# Recognition of a Single-Stranded DNA-Binding Protein by a Nanobody

The target was a single-stranded DNA-binding protein from Erysipelotrichaceae, possibly one domain of it, and the binder was a nanobody (VHH). All structures and outcomes came from computer prediction, not from an assay.

Target sequence: MNLFCVVGEIEQKPELKETANGLKVAEVTLKVQRPFVNSEGYYDYDYIPIEMWRGAAETLCAVAEHGTWISAKGRISTRNHEKDGRTYINPVFIAENVKYLK

Starting nanobody: QVQLQESGGGLVQPGGSLRLSCAASGSFPIIAAMGWYRQAPGKQREQVATILKNGEAYYADSVKGRFTISRDNAKNTVYLQMNSLKPEDTAVYYCNADYLDRDGTARESWGQGTQVTVSS

Here is the predicted structure of the unmutated complex.
Amino acid sequence: MNLFCVVGEIEQKPELKETANGLKVAEVTLKVQRPFVNSEGYYDYDYIPIEMWRGAAETLCAVAEHGTWISAKGRISTRNHEKDGRTYINPVFIAENVKYLK
Amino acid sequence: QVQLQESGGGLVQPGGSLRLSCAASGSFPIIAAMGWYRQAPGKQREQVATILKNGEAYYADSVKGRFTISRDNAKNTVYLQMNSLKPEDTAVYYCNADYLDRDGTARESWGQGTQVTVSS
Repeated sequence: MNLFCVVGEIEQKPELKETANGLKVAEVTLKVQRPFVNSEGYYDYDYIPIEMWRGAAETLCAVAEHGTWISAKGRISTRNHEKDGRTYINPVFIAENVKYLK
Repeated sequence: QVQLQESGGGLVQPGGSLRLSCAASGSFPIIAAMGWYRQAPGKQREQVATILKNGEAYYADSVKGRFTISRDNAKNTVYLQMNSLKPEDTAVYYCNADYLDRDGTARESWGQGTQVTVSS
């Protein structure tokens, strides 16, 4: 099973991009409050990058603004990149179902 | 639910023109984007053109300069003006819409398709 679920606030208005193969893609960072206060009495936040493709990306860019709340669920993929002869494997959070909450 | 009805397909000679229409119906949800895809026999369905709610339009490289997508927001209708048609444009053209339902869930709807044939 490969699944993530995140609810949070869009940090910055997304931009619709196109790959070399003509596929639509967009990325947005969700600001997600941690469910506990820190030692200073404030809530901390996680900033989680979410990637969307094709119709999901088009919808995101058409309706989302800074401060829009969304619920995203999907799969965790990976990308490899090489630097100085080393391979780095980075997780990629690909949203497959999105609900716009506000 | 959004339901889509395409029209305007047909047979045309190379170099000719056609205008496709796609009307969205149902309760009037927020339609984030509408567009056209096509599928030729033995090939995968490919994007042709998409227009966002804000009017921004995107085209496949193979149709840039020949096809123009537009929308009439009052009628929830999208149009594809196809000029300088080539035999390789022969396909079934499908209307597509990305919309939000009343709960705010992102949804997708497809038309039944309209045949475009470019042949001498």

Residues are numbered sequentially along each chain, not by an antibody scheme. The site on the target comprised a helical face (Gly55, Glu58, Thr59, Cys61, Ala62 and Val63), strand residues (Gly22, Lys24, Val98, Lys99 and Tyr100) and Leu16 in a loop. In the starting model, all three of the nanobody's complementarity-determining regions (CDRs) touched the helix. CDR2 also reached target Leu16 and Lys24, while CDR3 formed backbone hydrogen bonds with target Val98 and Tyr100.

Each candidate was built on the best design so far, called the reference, and compared with it.

## 1. A57I and R107L

The first candidate changed Ala57 in CDR2 and Arg107 in CDR3, neither of which made steady contact with the target. Predicted affinity was higher, and both substitutions were carried into the new reference.

Ile57 and Leu107 also stayed clear of the target, but the neighboring binder residue Ala106 now packed against target Val98 and Tyr100. An indirect effect on loop positioning was plausible, although neither substitution could be credited alone.

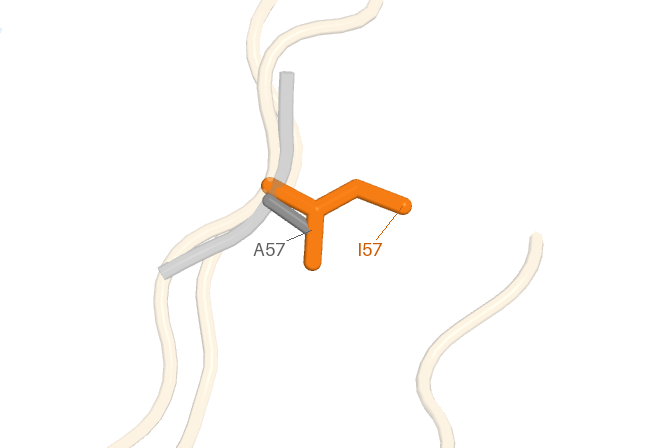
A57I is shown with the old side chain in gray and the new one in orange; target residues, blue in these close-ups, lie too far away to be drawn here. These views use one predicted model apiece and draw its polar contacts as dashes; the discussion ignores those that don't recur across predictions.

## 2. L100N

Leu100 of CDR3 lay against target Val63 and Tyr100. Its replacement by asparagine was computed to be strongly unfavorable, and the reference was kept.

The candidate could not be placed on the target with confidence. Asparagine is close to leucine in size, but its amide needs hydrogen-bond partners, which a valine and an aromatic ring supply poorly. This patch probably called for a nonpolar side chain.

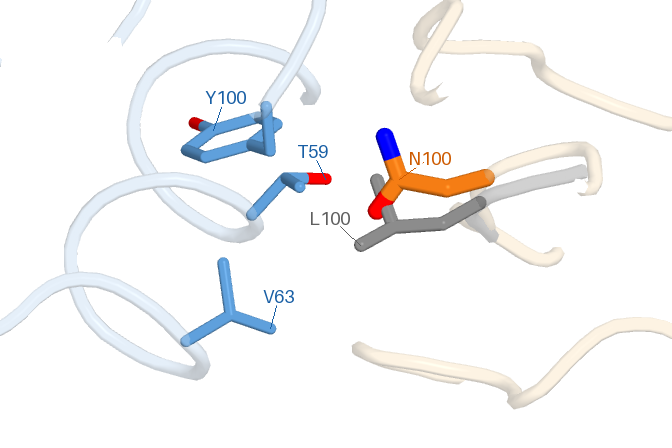
L100N is overlaid on the reference pose beside target Thr59, Val63 and Tyr100.

## 3. A106I

Ala106 of CDR3 formed a backbone hydrogen bond with target Val98 and packed against both Val98 and Tyr100. With isoleucine there, predicted affinity was much lower.

No reliable binding mode emerged. Backbone pairing holds two chains close together, so a side chain pointing into the interface has little freedom to move aside. The branched isoleucine probably needed more room than was available.

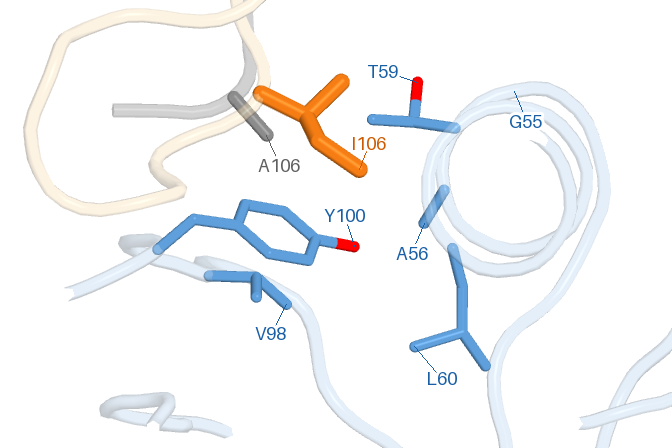
A106I is superimposed on the reference pose among target Gly55, Thr59, Leu60, Val98 and Tyr100.

## 4. L52F

In the reference, Leu52 of CDR2 rested on Glu58 and Ala62 of the target helix. Phenylalanine was predicted to be deleterious and was not retained.

Phe52 kept the contact with target Glu58 but exchanged Ala62 for Leu16. Binder Tyr58 left Leu16 and formed a hydrogen bond to target Glu18, while binder Ala106 lost its packing on target Tyr100. The larger ring may have displaced its neighbor and fitted the helix less well.

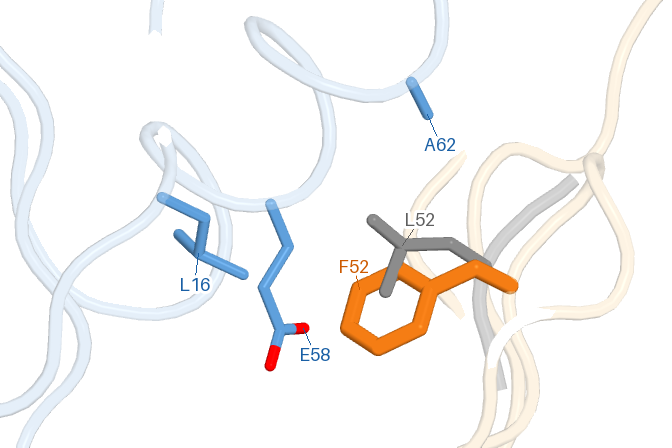
L52F is shown with target Leu16, Glu58 and Ala62.

## 5. A32S

The methyl group of Ala32, in CDR1, touched target Thr59. Serine added only a hydroxyl, yet the substitution was computed to be highly unfavorable.

The model gave no dependable arrangement for the complex. A hydroxyl must give up its surrounding water to enter a tight interface, and this one may have found neither the space nor a compensating partner.

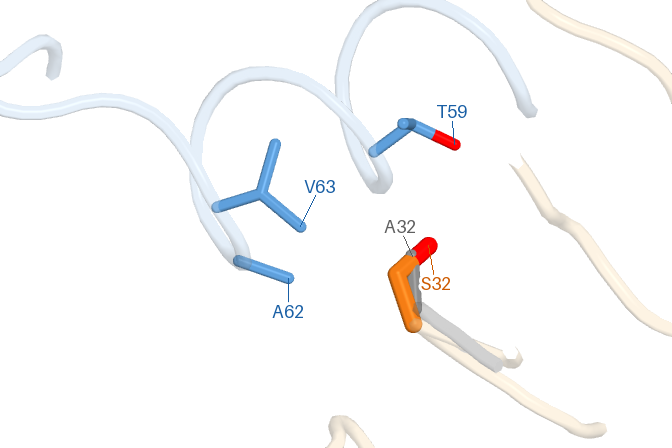
A32S is placed on the reference pose near target Thr59, Ala62 and Val63.

## 6. A106F

This candidate put phenylalanine in place of binder Ala106, which paired with the backbone of target Val98 and packed on Val98 and Tyr100. Predicted affinity was far lower.

As with isoleucine, the position of the nanobody became uncertain. Both replacements were hydrophobic and differed in shape, which suggested that size was the limit at this position.

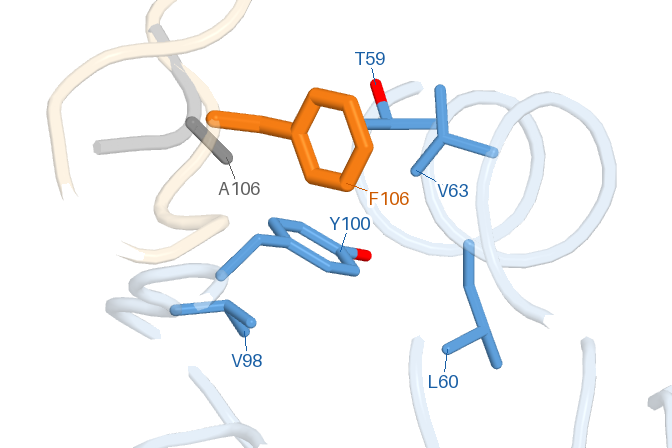
A106F is overlaid on the reference pose with target Thr59, Leu60, Val63, Val98 and Tyr100.

## 7. T50K

Thr50 of CDR2 only grazed target Glu58. Lysine at this position was predicted to be strongly deleterious, leaving the reference unchanged.

Lys50 nevertheless packed against Glu58 and formed a salt bridge with it, while binder Ala106 no longer packed on target Tyr100. The cost of removing water from a long, charged side chain may have exceeded the return from the ion pair. A visible salt bridge was no guarantee of improvement.

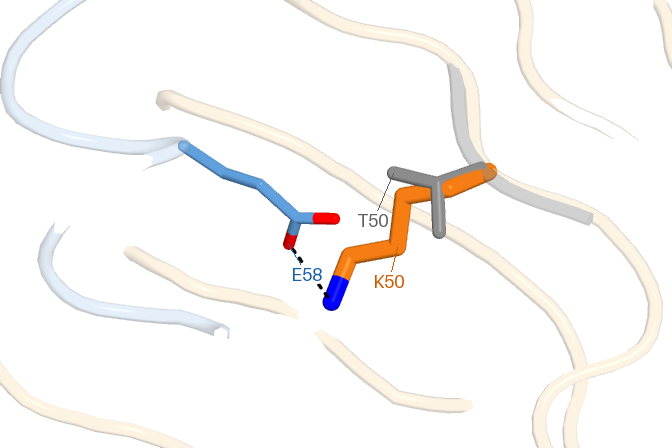
T50K is shown next to target Glu58.

## 8. G104S

Gly104 of CDR3 was hydrogen-bonded to target Tyr100, backbone to backbone. When it became serine, predicted affinity was much lower.

Ser104 preserved that bond, added a side-chain hydrogen bond to the Tyr100 backbone and packed on the same residue. Binder Ala106, however, lost its packing there. Glycine can adopt backbone angles that are costly for other residues, so strain in the loop may have outweighed the added contacts.

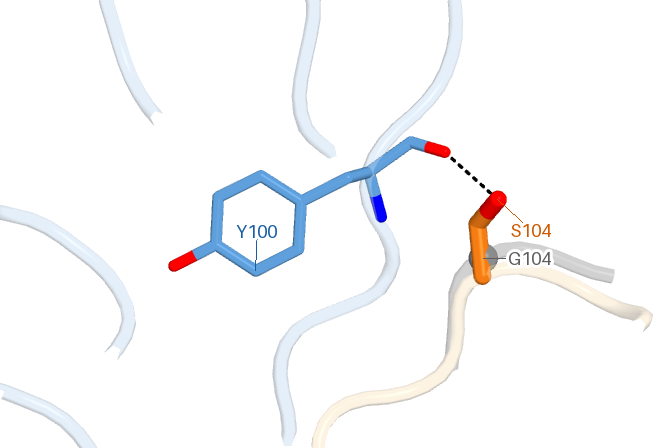
G104S is shown alongside target Tyr100.

## 9. K53I

Lys53 of CDR2 made only marginal contact with target Ala62. The change to isoleucine was computed to be very unfavorable.

Ile53 touched Ala62 just as lightly, and the packing of binder Ala106 on target Tyr100 disappeared. These contacts did not explain so large an effect. The loss of positive charge or the fit of a β-branched residue in the loop could have mattered.

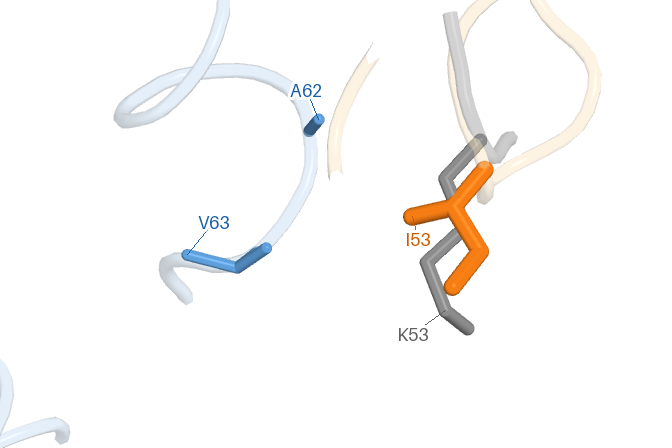
K53I is shown near target Ala62 and Val63.

## 10. K53R and T105S

Two lightly engaged binder residues changed together: Lys53, beside target Ala62, and Thr105 of CDR3, beside target Val98 and Lys99. The pair was predicted to be neutral and was not carried forward.

Arg53 and Ser105 kept the same faint contacts. The contrast with isoleucine was consistent with a preference for a long, basic side chain at position 53. Binder Ala106 again lost its packing on target Tyr100, so that loss alone was unlikely to explain the earlier declines.

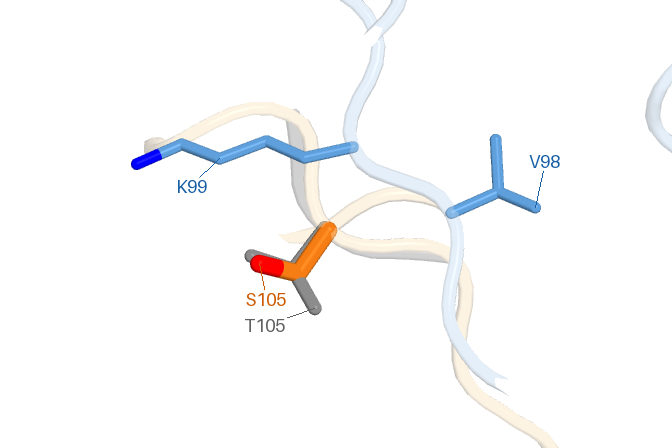
T105S is shown with target Val98 and Lys99.

## 11. A32M and Y58G

Binder Ala32 packed on target Thr59, and Tyr58 of CDR2 covered target Leu16 and Lys24. Together, methionine and glycine at these respective positions gave a far lower predicted affinity.

The complex had no well-defined geometry. Methionine may have crowded the helix, while glycine removed an entire aromatic contact surface. The two effects could not be separated.

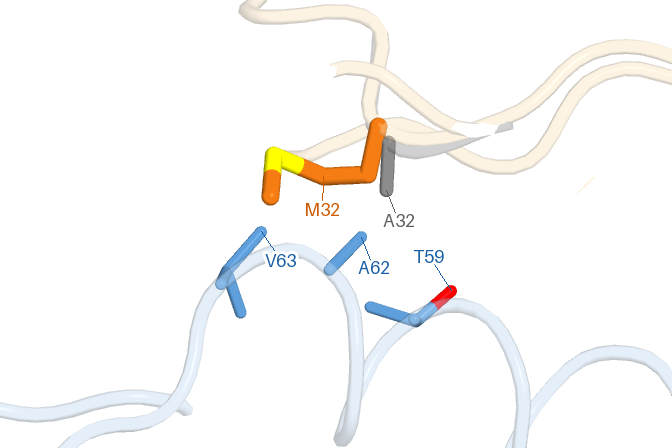
A32M is superimposed on the reference pose beside target Thr59, Ala62 and Val63.

## 12. Y58H

Here binder Tyr58, the ring lying against target Leu16 and Lys24, became histidine. The substitution was predicted to be markedly deleterious.

His58 still packed on both residues, but binder Leu52 lost contact with target Glu58. The smaller, more polar ring probably covered the leucine and the aliphatic part of the lysine less effectively, and it may have given less support to the rest of CDR2.

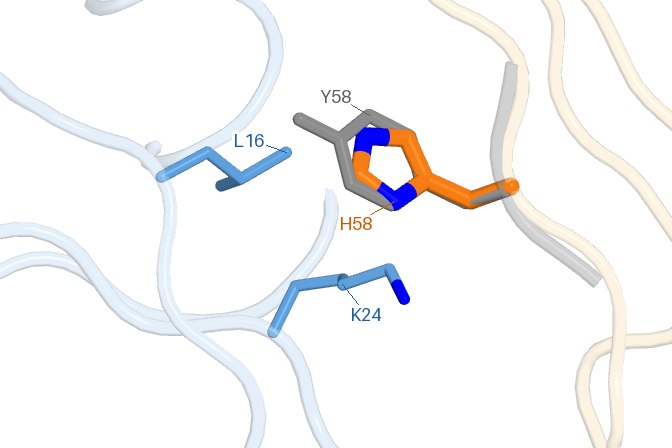
Y58H is shown against target Leu16 and Lys24.

## 13. N54K

Asn54 of CDR2 brushed target Cys61 and Ala62. Lysine in its place was computed to be strongly unfavorable, and the reference stood.

Lys54 lay near target Lys13, bringing like charges together, and the hydrogen bond from framework Gln47 to target Lys24 was lost. Repulsion, perhaps with a small shift of the nanobody, offered a likely explanation.

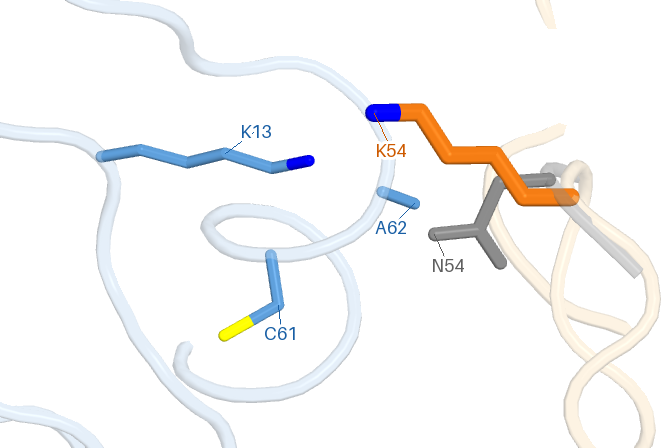
N54K is shown with target Lys13, Cys61 and Ala62.

## 14. P29R

Pro29 of CDR1 had no persistent contact with the target. With arginine there, predicted affinity was higher, and this candidate became the reference.

Arg29 came close to the like charge of target Lys102, which could hardly account for the gain. Elsewhere, binder Ile30 began to pack on target Val63, and binder Asn54 formed a hydrogen bond to the backbone of target Cys61. Removing the rigid proline may have let CDR1 settle against the helix.

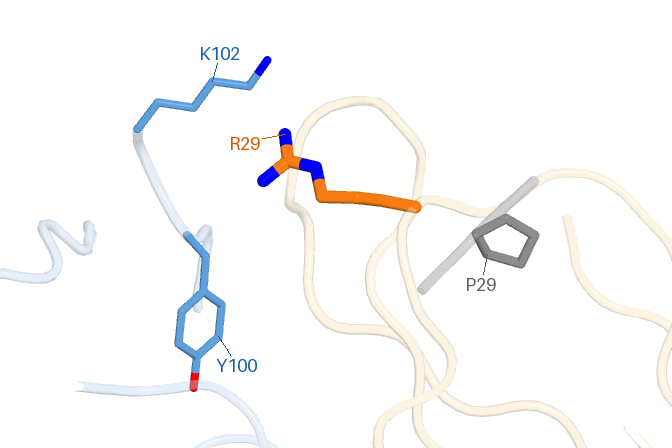
P29R is shown near target Tyr100 and Lys102.

## 15. D98N

Asp98 of CDR3 packed on target Gly55, with its carboxylate close to that of target Glu58. Asparagine was predicted to be beneficial and joined the reference.

Asn98 kept the contact with Gly55 without the clash of negative charges, although binder Ala106 lost its packing on target Tyr100. Because the amide has nearly the same shape as the carboxylate, relief of repulsion was the most likely cause.

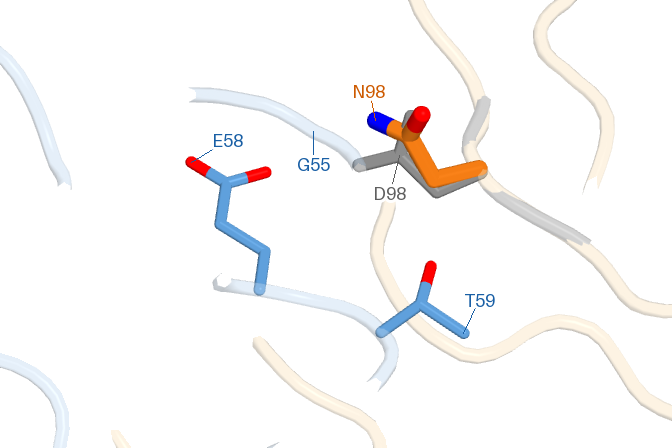
D98N is shown with target Gly55, Glu58 and Thr59.

## 16. A32I and A106Y

This candidate replaced two binder alanines: Ala32, against target Thr59, and Ala106, which packed on target Val98 and paired with its backbone. The combination was computed to be highly unfavorable and was discarded.

No trustworthy placement was obtained. Neither substitution was isolated, but the result agreed with every earlier attempt to enlarge either alanine and again suggested a lack of room.

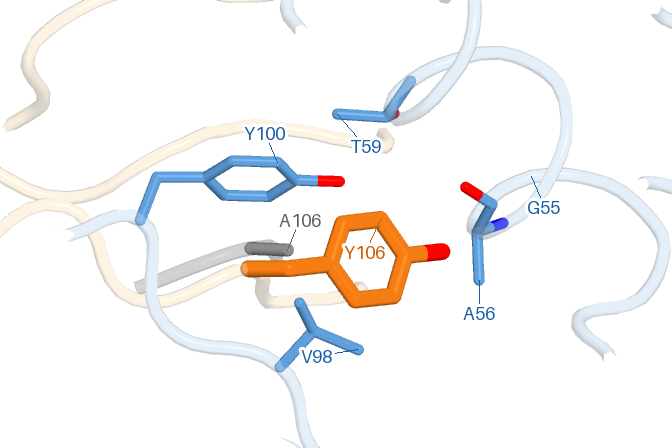
A106Y is overlaid on the reference pose among target Gly55, Ala56, Thr59, Val98 and Tyr100.

## The resulting design

The best design was candidate 15, which carried P29R, A57I, D98N and R107L.

Final nanobody: QVQLQESGGGLVQPGGSLRLSCAASGSFRIIAAMGWYRQAPGKQREQVATILKNGEIYYADSVKGRFTISRDNAKNTVYLQMNSLKPEDTAVYYCNANYLDRDGTALESWGQGTQVTVSS

Its predicted affinity was much higher than that of the starting nanobody, and its interface was modelled with confidence. In this model, binder Arg29 formed a hydrogen bond to the backbone of target Tyr100, and framework Gln47 bonded to both Lys24 and Glu58 of the target.

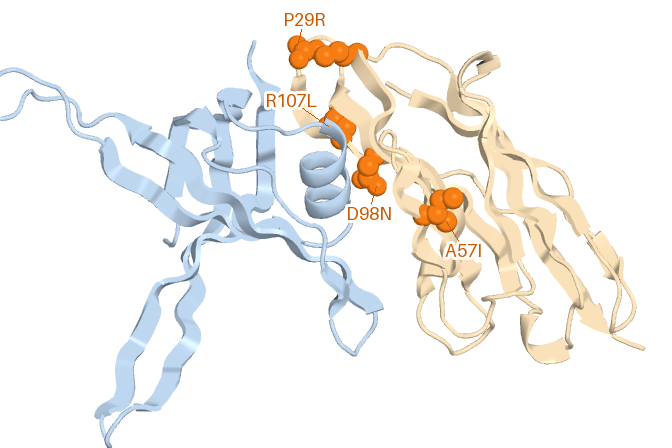
The final complex is shown with the target in pale blue, the binder in pale orange and the side chains that differ from the start as orange spheres.

## What the target asked of a binder

The predictions favored a close fit along the target helix and the strand bearing Val98 and Tyr100. Binder positions 32 and 106 were best served by alanine, against target Thr59 and Val98 respectively. Glycine was preferred at 104, where it shared the backbone pairing with Ala106. Larger hydrophobic contacts came from binder Leu100 on target Tyr100, Leu52 on Glu58 and Ala62, Tyr58 on Leu16 and Lys24, and Ile30 on Val63.

Near target Glu58, the predictions favored a neutral amide at binder position 98. They also favored arginine over proline at 29, asparagine at 54, a basic residue at 53, and Ile57 with Leu107 as a pair outside the direct interface.

They disfavored enlarging the two alanines or Leu52, making the side chains at 32, 58 or 100 more polar, and placing lysine at 50 or 54. Added hydrogen bonds and salt bridges did not by themselves raise predicted affinity, and the gains came from substitutions that left the core packing largely in place.